Nanobody mutations and predicted binding to a Complex 1 LYR protein

The target was the Complex 1 LYR protein domain-containing protein from Saprolegniaceae.

Target sequence: MAQQQKVLSLYRTMLRQAAQYENYTFRSYAQRRIKSDFHAKKSAAGAEAEAALAFGHDQLAILRRQVAISKLYPGEKSVMEGVRN

Starting nanobody (VHH), numbered sequentially along the chain: EVQLVESGGGLVQPGGSLTLSCAASGFISDDDHVAWYRQAPGKKRELVAGHFPGDLTRYMDSVKGRFTISRDNAKNSVYLQMNSLRAEDTAVYYCATFSWVPDRLEEVWGQGTLVTVSS

This is the structural model for those sequences.
């Protein structure tokens, strides 16, 4: 029960991160991959669930770094006050 | 699997130029994101520049107009041209790639190359 809620929370966090991709193609692909990973792992229990959570947190950290790179591209925020470089 | 090796670092005077290279041991797809990061002593690693599909490039404010990221797919390499170097550009520079492989998002880092800007 607690593990299943942790898996669901992680999944939702990853989808929120993926939604910040500026490029539609990358955003759509990332969201599909995250949903596929969730379906494969949502019924995991015990040691498998602990491994899935550890893997998922590592994946979230990587996703956040990739999203940050994509947001250097001009978009919704004041990340660009001058011209692009 | 894929390994990245940076080179081109060294000692350079303020106002000078350097070209950093990042050679990949494996294939870098046109769909992969590539980036340069740097870490100065006692500071957090920071994103410097990124290169995306379609030759889209982006830079942090402190390097605007001075640095240019590029890639050469035929040589499986990524470059960072650094001009008008300043003392505050002194750091270890890291190349990184981000790829969606069949079972995960994969992040690969090089070991870094030291750039020192000093008189």
């Amino acid at each position: 029960m607690a593990q299943q809620q942790k898996v669901l929370s992680l999944y939702r966090t990853m989808l929120r991160q993926a939604a910040q991709y500026e490029n539609y193609t990358f955003r759509s692909y990332a969201q599909r991959r995250i949903k596929s990973d969730f379906h494969a792992k949502k019924s995991a229990a015990g040691a498998e669930a602990e491994a899935a959570l550890a893997f998922g947190h590592d994946q979230l950290a990587i996703l956040r770094r990739q999203v940050a790179i994509s947001k250097l591209y001009p978009g919704e925020k004041s990340v660009m006050e001058g011209v692009r470089n | 699997e894929v390994q990245l090796v940076e080179s081109g670092g060294g000692l350079v005077q303020p106002g000078g130029s350097l070209t950093l290279s990042c050679a990949a041991s494996g294939f870098i797809s046109d769909d992969d994101h590539v980036a340069w990061y740097r870490q100065a002593p006692g500071k957090k690693r920071e994103l410097v520049a990124g290169h995306f599909p379609g030759d889209l490039t982006r830079y942090m404010d402190s390097v605007k107009g001075r640095f240019t990221i590029s890639r050469d797919n035929a040589k499986n390499s990524v470059y960072l041209q650094m001009n008008s170097l300043r003392a505050e550009d002194t750091a270890v520079y890291y190349c990184a790639t981000f790829s969606w492989v069949p079972d995960r998002l994969e992040e690969v880092w090089g070991q870094g190359t030291l750039v020192t800007v000093s008189s």

All structures and outcomes described here were computed predictions, and none was measured.

Design 1. The starting nanobody, the first parent, received Y59L in CDR2 and L105Y in CDR3. Y59 had no consistent target contact, whereas L105 lay against the target's I62, L63 and Q66 and hydrogen-bonded through its backbone to Q59. Predicted affinity decreased. The model could not place the variant reliably. Tyrosine may have been too bulky for the leucine's site, though Y59L could also have contributed.

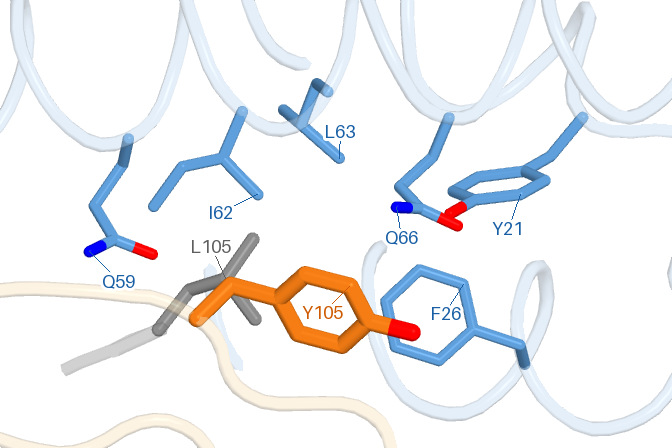
L105Y, with the old side chain in gray, the new one in orange and target residues including Q59, I62, L63 and Q66 in blue. Each close-up shows one of several predicted models, with close polar atoms joined by dashes; a bond that most other predictions lack is treated as absent in the text.

Design 2. W100F changed a CDR3 tryptophan that rested on the target's helical residues Y29, A30 and R33. The design was a poorer predicted binder than the parent. No dependable complex emerged, which suggested that an aromatic ring alone was insufficient and that this patch called for the broader indole.

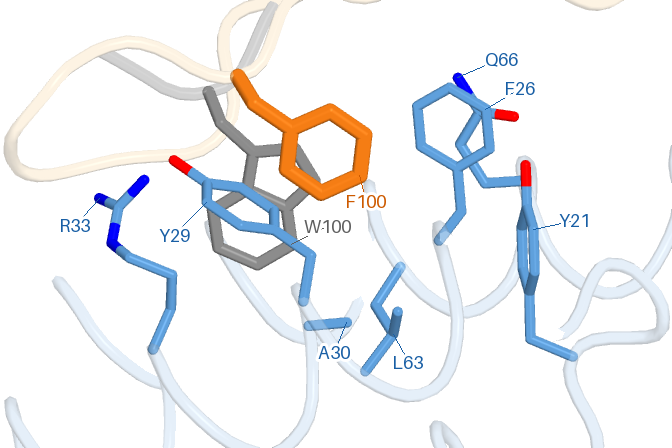
W100F beside target residues including Y29, A30 and R33.

Design 3. A35R in CDR1 was combined with F98M and E107W in CDR3. A35 had touched target I69, F98 had covered target I62, R65, Q66 and I69, and E107 had met target I62 and formed a salt bridge with R65. The variant came out behind in the prediction, with its position uncertain. Losing the charge pair and crowding an arginine against hydrophobic I69 were both plausible causes.

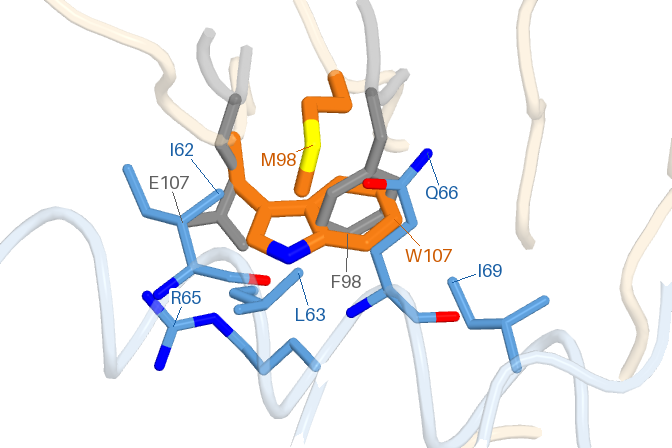
F98M and E107W laid onto the parent's pose, near target I62, R65, Q66 and I69.

Design 4. T57L altered a CDR2 residue with no regular partner, while F98M replaced the ring lying across target I62, R65, Q66 and I69. The pair was predicted to be tolerated, with no clear gain, so the parent stayed. L57 grazed target S78, M98 packed only against target Q66, and the nanobody's F52 picked up target F26. Methionine apparently served as a hydrophobic substitute, making A35R or E107W the likelier problem in design 3.

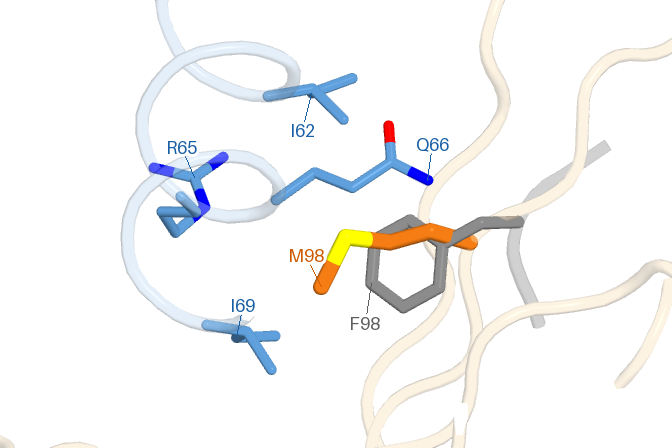
F98M with target I62, R65, Q66 and I69.

Design 5. V101L and P102G changed neighboring CDR3 residues whose backbones both hydrogen-bonded to target R33. By the model, this design was less likely to bind. Its contacts could not be assigned with confidence. Backbone bonds depend on loop shape, so trading rigid proline for flexible glycine may have loosened them, although neither mutation was tested alone.

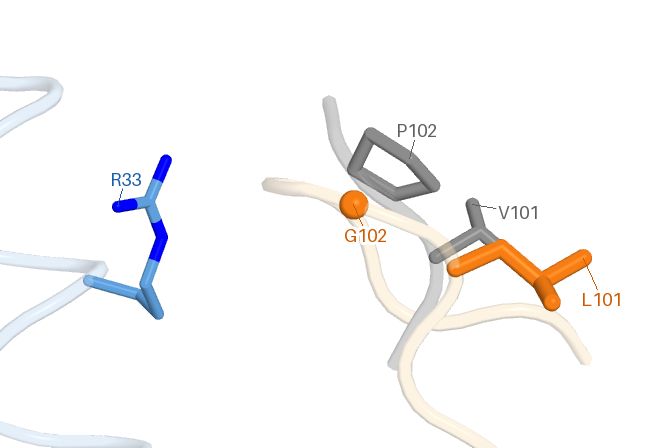
V101L and P102G next to target R33.

Design 6. R104G removed a CDR3 side chain that had leaned on target F55. Predicted affinity increased, and this design became the parent. G104 only brushed target R33 and Q59, so new contacts did not explain the gain. Glycine may have eased the turn of the loop, or helped by removing a positive charge near target R33.

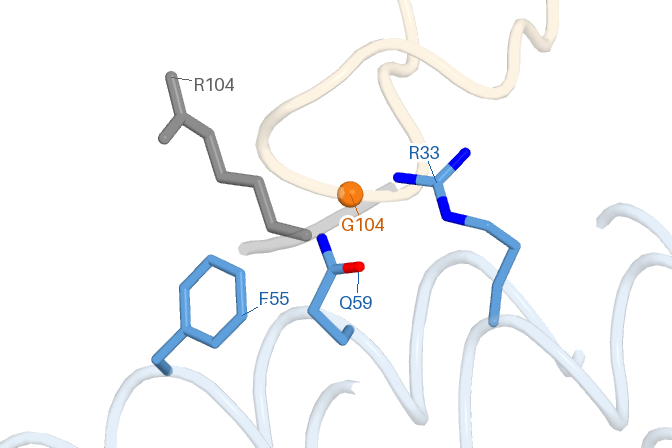
R104G among target R33, F55 and Q59.

Design 7. H33V in CDR1 was paired with F98W in CDR3. In the parent, H33 touched and hydrogen-bonded to target Q66, and F98 spanned target I62, R65, Q66 and I69. The result was a better predicted binder, and both mutations were carried forward. V33 met target F26 and Q66, while W98 lay on Q66 and I69. Elsewhere, the nanobody's R58 gained a hydrogen bond to the backbone of target S70, and its A35, L47 and R58 lost packing against target I69, A68 and Y73, respectively. A nonpolar residue beside F26 and a broader ring on the helix could each have helped.

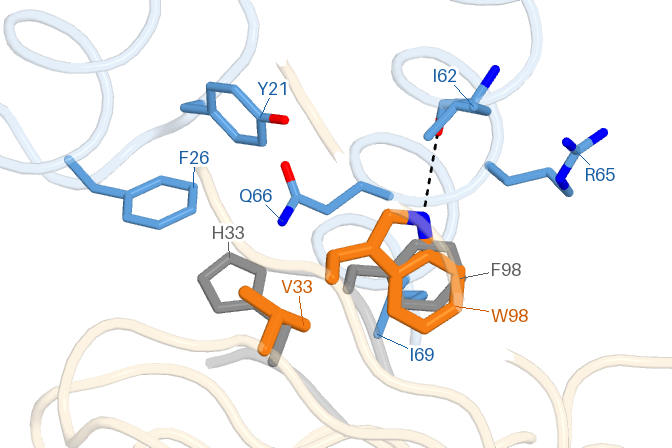
H33V and F98W with target residues including F26, Q66 and I69.

Design 8. V33I in CDR1 came with R58Q and Y59I in CDR2. V33 had contacted target F26 and Q66. R58 had a salt bridge to target E22, a hydrogen bond to the S70 backbone and contacts with S70, L72 and P74. Y59 had touched target G75 and shared a backbone hydrogen bond with Y73. This design came out ahead in the prediction and became the parent. The nanobody shifted: I33 lay against target F26, I69 and S70, Q58 touched target L72 and hydrogen-bonded to its backbone, and I59 had no lasting contact. The nanobody's F52 traded target F26 and S70 for L72 and Y73, its P53 gained Y73, and its L47 lost L72. Improved hydrophobic fit may have outweighed the lost polar bonds, but no single mutation could be credited.

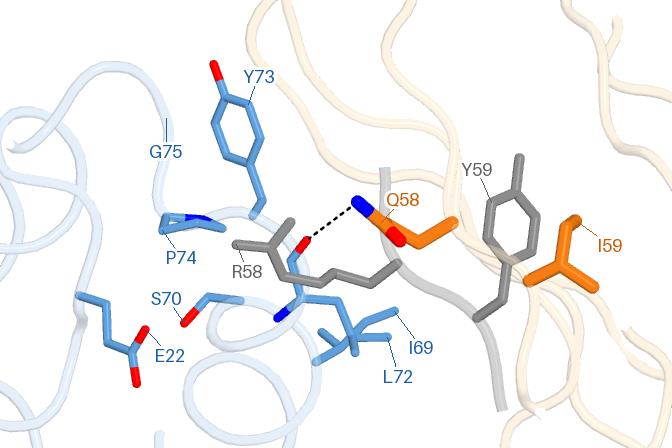
R58Q and Y59I with target residues including E22, S70, L72 and Y73.

Design 9. W100I and V101Y replaced the CDR3 tryptophan on target Y29, A30 and R33 and the valine whose backbone bonded to R33. Predicted affinity fell sharply, and the model settled on no trustworthy arrangement. Loss of the wide indole face was a likely factor, as in design 2, though the added tyrosine may also have disturbed the loop.

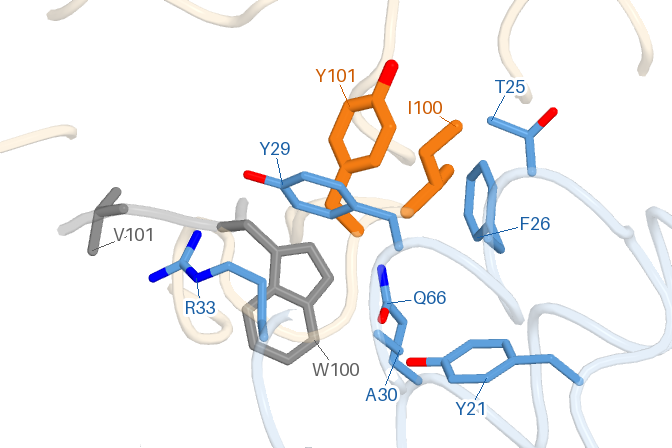
W100I and V101Y laid onto the parent's pose, near target Y29, A30 and R33.

Design 10. I33L and A35I in CDR1 accompanied G104N in CDR3. I33 had sat against target F26, I69 and S70, while A35 lightly touched target I69 and G104 skimmed target R33 and Q59. The combination was predicted to be severely damaging. Without a reliable complex the cause stayed open: a changed shape at 33, crowding at 35 or reduced backbone freedom at 104.

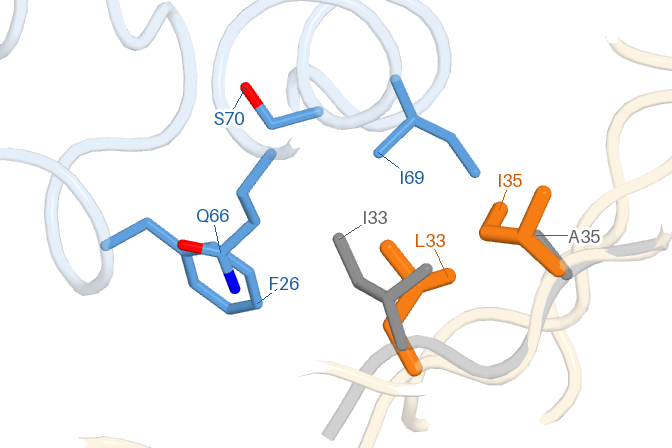
I33L and A35I overlaid on the parent's pose, with target F26, Q66, I69 and S70.

Design 11. F52A shortened the CDR2 side chain that contacted target I69, L72 and Y73, and P102A replaced the CDR3 proline whose backbone bonded to target R33. The design was far less likely to bind, by the model, and its placement was unresolved. Removing the ring probably left hydrophobic surface uncovered, and losing proline may have relaxed CDR3.

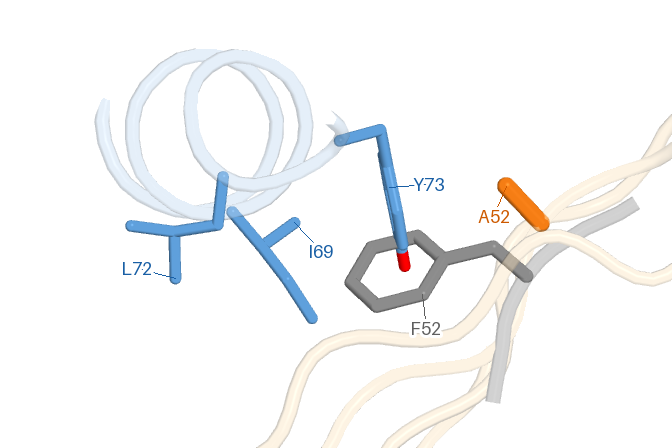
F52A facing target I69, L72 and Y73.

Design 12. W98N put a small polar residue in place of the CDR3 tryptophan on target Q66 and I69. This made a much poorer predicted binder. N98 had only glancing contact with target I62 and Q66, and the nanobody moved. Its I33 exchanged target F26 and S70 for Q66, its F52 lost L72, and its A35 and L47 gained I69 and A68, respectively. A large hydrophobic side chain at 98 seemed to support the neighboring contacts as well as its own.

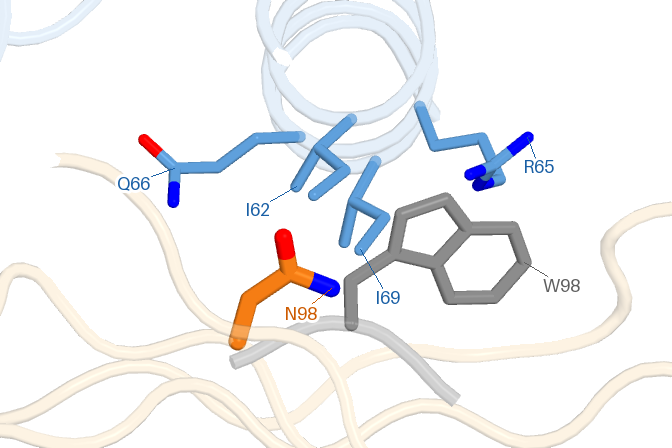
W98N with target I62, R65, Q66 and I69.

Design 13. P53V changed the CDR2 proline resting on target F26 and Y73, and G104Y changed the CDR3 glycine that just reached target R33 and Q59. The variant finished far behind the parent in the prediction, with no convincing binding geometry. Proline and glycine both have unusual backbone preferences, so either replacement could have reshaped its loop.

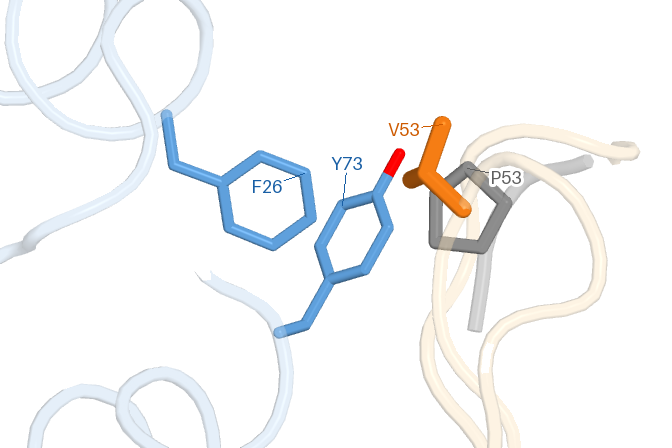
P53V laid onto the parent's pose, beside target F26 and Y73.

Design 14. W98F restored the starting residue where tryptophan had covered target Q66 and I69, and P102G altered a residue whose backbone bonded to target R33. Predicted affinity decreased greatly, and the new contacts were too uncertain to read. Phenylalanine had supported a complex in earlier parents, whereas every design lacking P102 had fallen behind. This cast suspicion on the glycine without clearing the smaller ring.

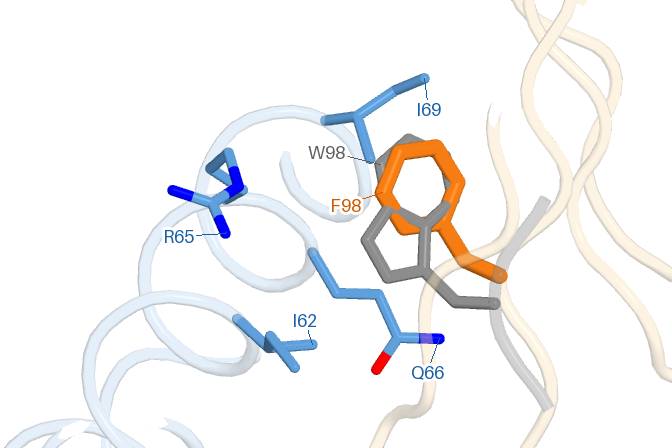
W98F overlaid on the parent's pose, with target I62, R65, Q66 and I69.

Design 15. P53G and L56S both lay in CDR2, where P53 had touched target F26 and Y73 and L56 had also met Y73. Together they were predicted to be highly damaging. Neither new residue kept a consistent contact, and the nanobody's I33 lost target S70, although its L47 regained target L72. Glycine and serine probably offered too little nonpolar surface to the two aromatic rings.

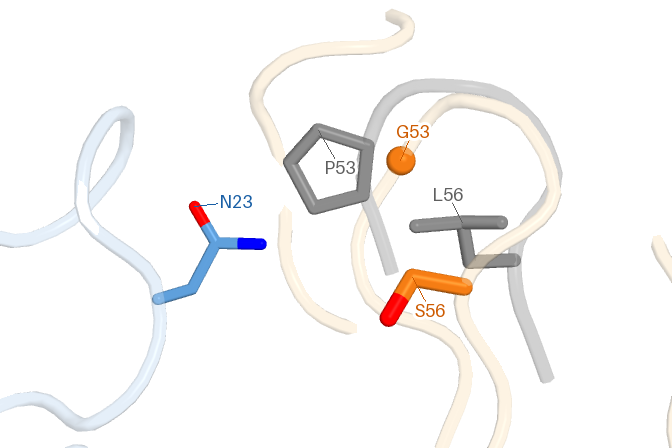
P53G and L56S with target N23, the parent laid onto the new pose.

Design 16. A35S added a hydroxyl to the CDR1 alanine at the edge of target I69. By the model, binding became much less likely, and no well-defined complex was found. So light a contact did not explain so large an effect. The position may have had little room or no partner for a polar group, in keeping with the arginine and isoleucine variants.

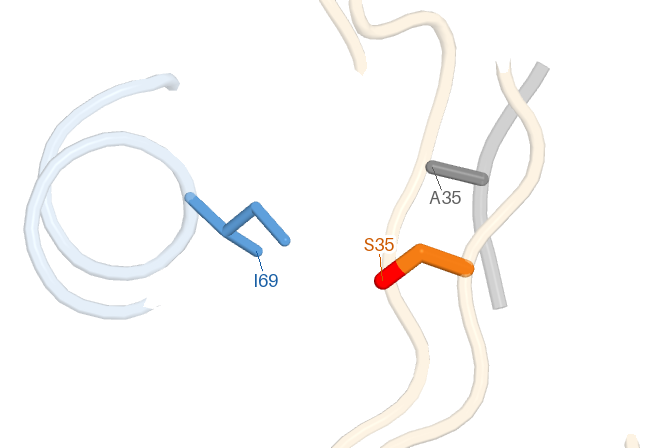
A35S next to target I69.

Design 17. P53F replaced the CDR2 proline against target F26 and Y73, and W98R replaced the CDR3 tryptophan against target Q66 and I69. The design was a far poorer predicted binder and could not be positioned with confidence. Arginine may have been unfavorable near hydrophobic I69 and positively charged R65 on the target, while phenylalanine may have overfilled the proline's site.

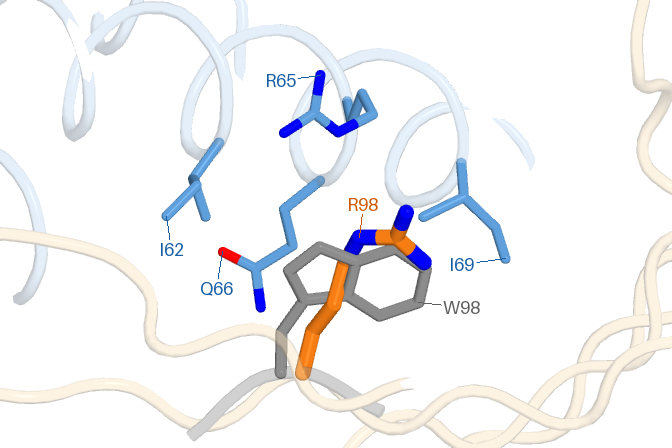
W98R laid onto the parent's pose, near target I62, R65, Q66 and I69.

Design 18. F52Y added a hydroxyl to the CDR2 ring that lay among target I69, L72 and Y73. Predicted affinity dropped steeply. Y52 still touched I69 and Y73 and gained a hydrogen bond to the I69 backbone, but it no longer packed against L72, and the nanobody's Q58 lost its bond to the L72 backbone. Accommodating the hydroxyl apparently cost more than its hydrogen bond returned.

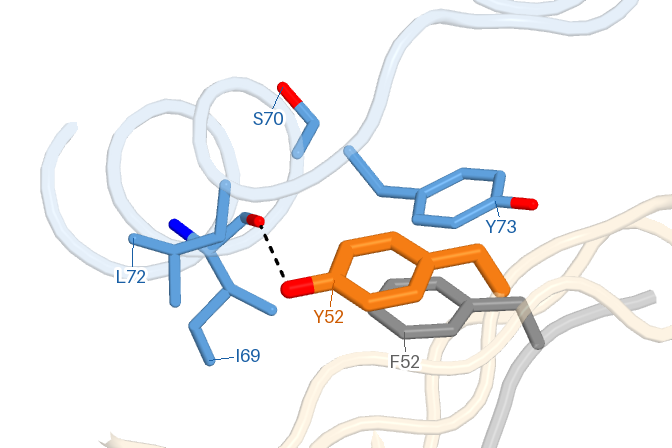
F52Y with target I69, S70, L72 and Y73.

Design 8 was the best overall. Carrying H33I, R58Q, Y59I, F98W and R104G, it was a far better predicted binder than the starting nanobody, and its interface was modelled with confidence.

Final sequence: EVQLVESGGGLVQPGGSLTLSCAASGFISDDDIVAWYRQAPGKKRELVAGHFPGDLTQIMDSVKGRFTISRDNAKNSVYLQMNSLRAEDTAVYYCATWSWVPDGLEEVWGQGTLVTVSS

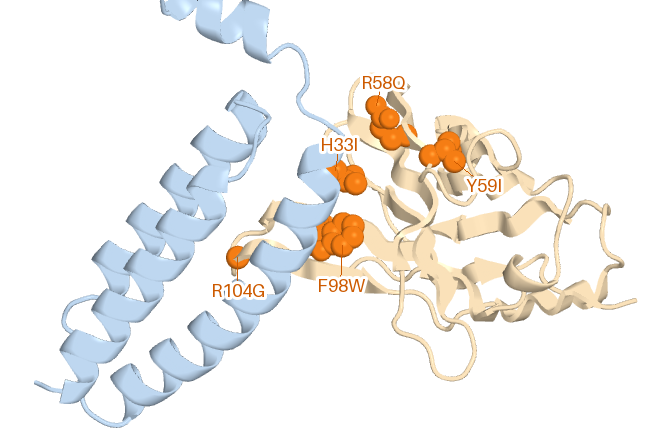
The whole final complex, with the target in pale blue, the nanobody in pale orange and side chains that differ from the start as orange spheres.

The predictions favored hydrophobic cover over the target's F26, I69, L72 and Y73. The nanobody supplied it with isoleucine at 33, phenylalanine at 52, proline at 53 and leucines at 56 and framework position 47, while glutamine at 58 bonded to the target's backbone. In CDR3, the favored design had tryptophan at 98 against target Q66 and I69, tryptophan at 100 against Y29, A30 and R33, leucine at 105 against I62, L63 and Q66, and glutamate at 107 paired with R65. Proline at 102 and glycine at 104 probably shaped the loop for its backbone bonds to target R33 and Q59.

The clearest things to avoid, from single mutations, were an added hydroxyl at nanobody position 35 or 52, a small polar residue at 98, a smaller ring at 100 and arginine at 104. With less certainty, because those mutations came in groups, the predictions also disfavored replacing P53 or P102, adding bulk at 35 or 105, and giving up the salt bridge at 107.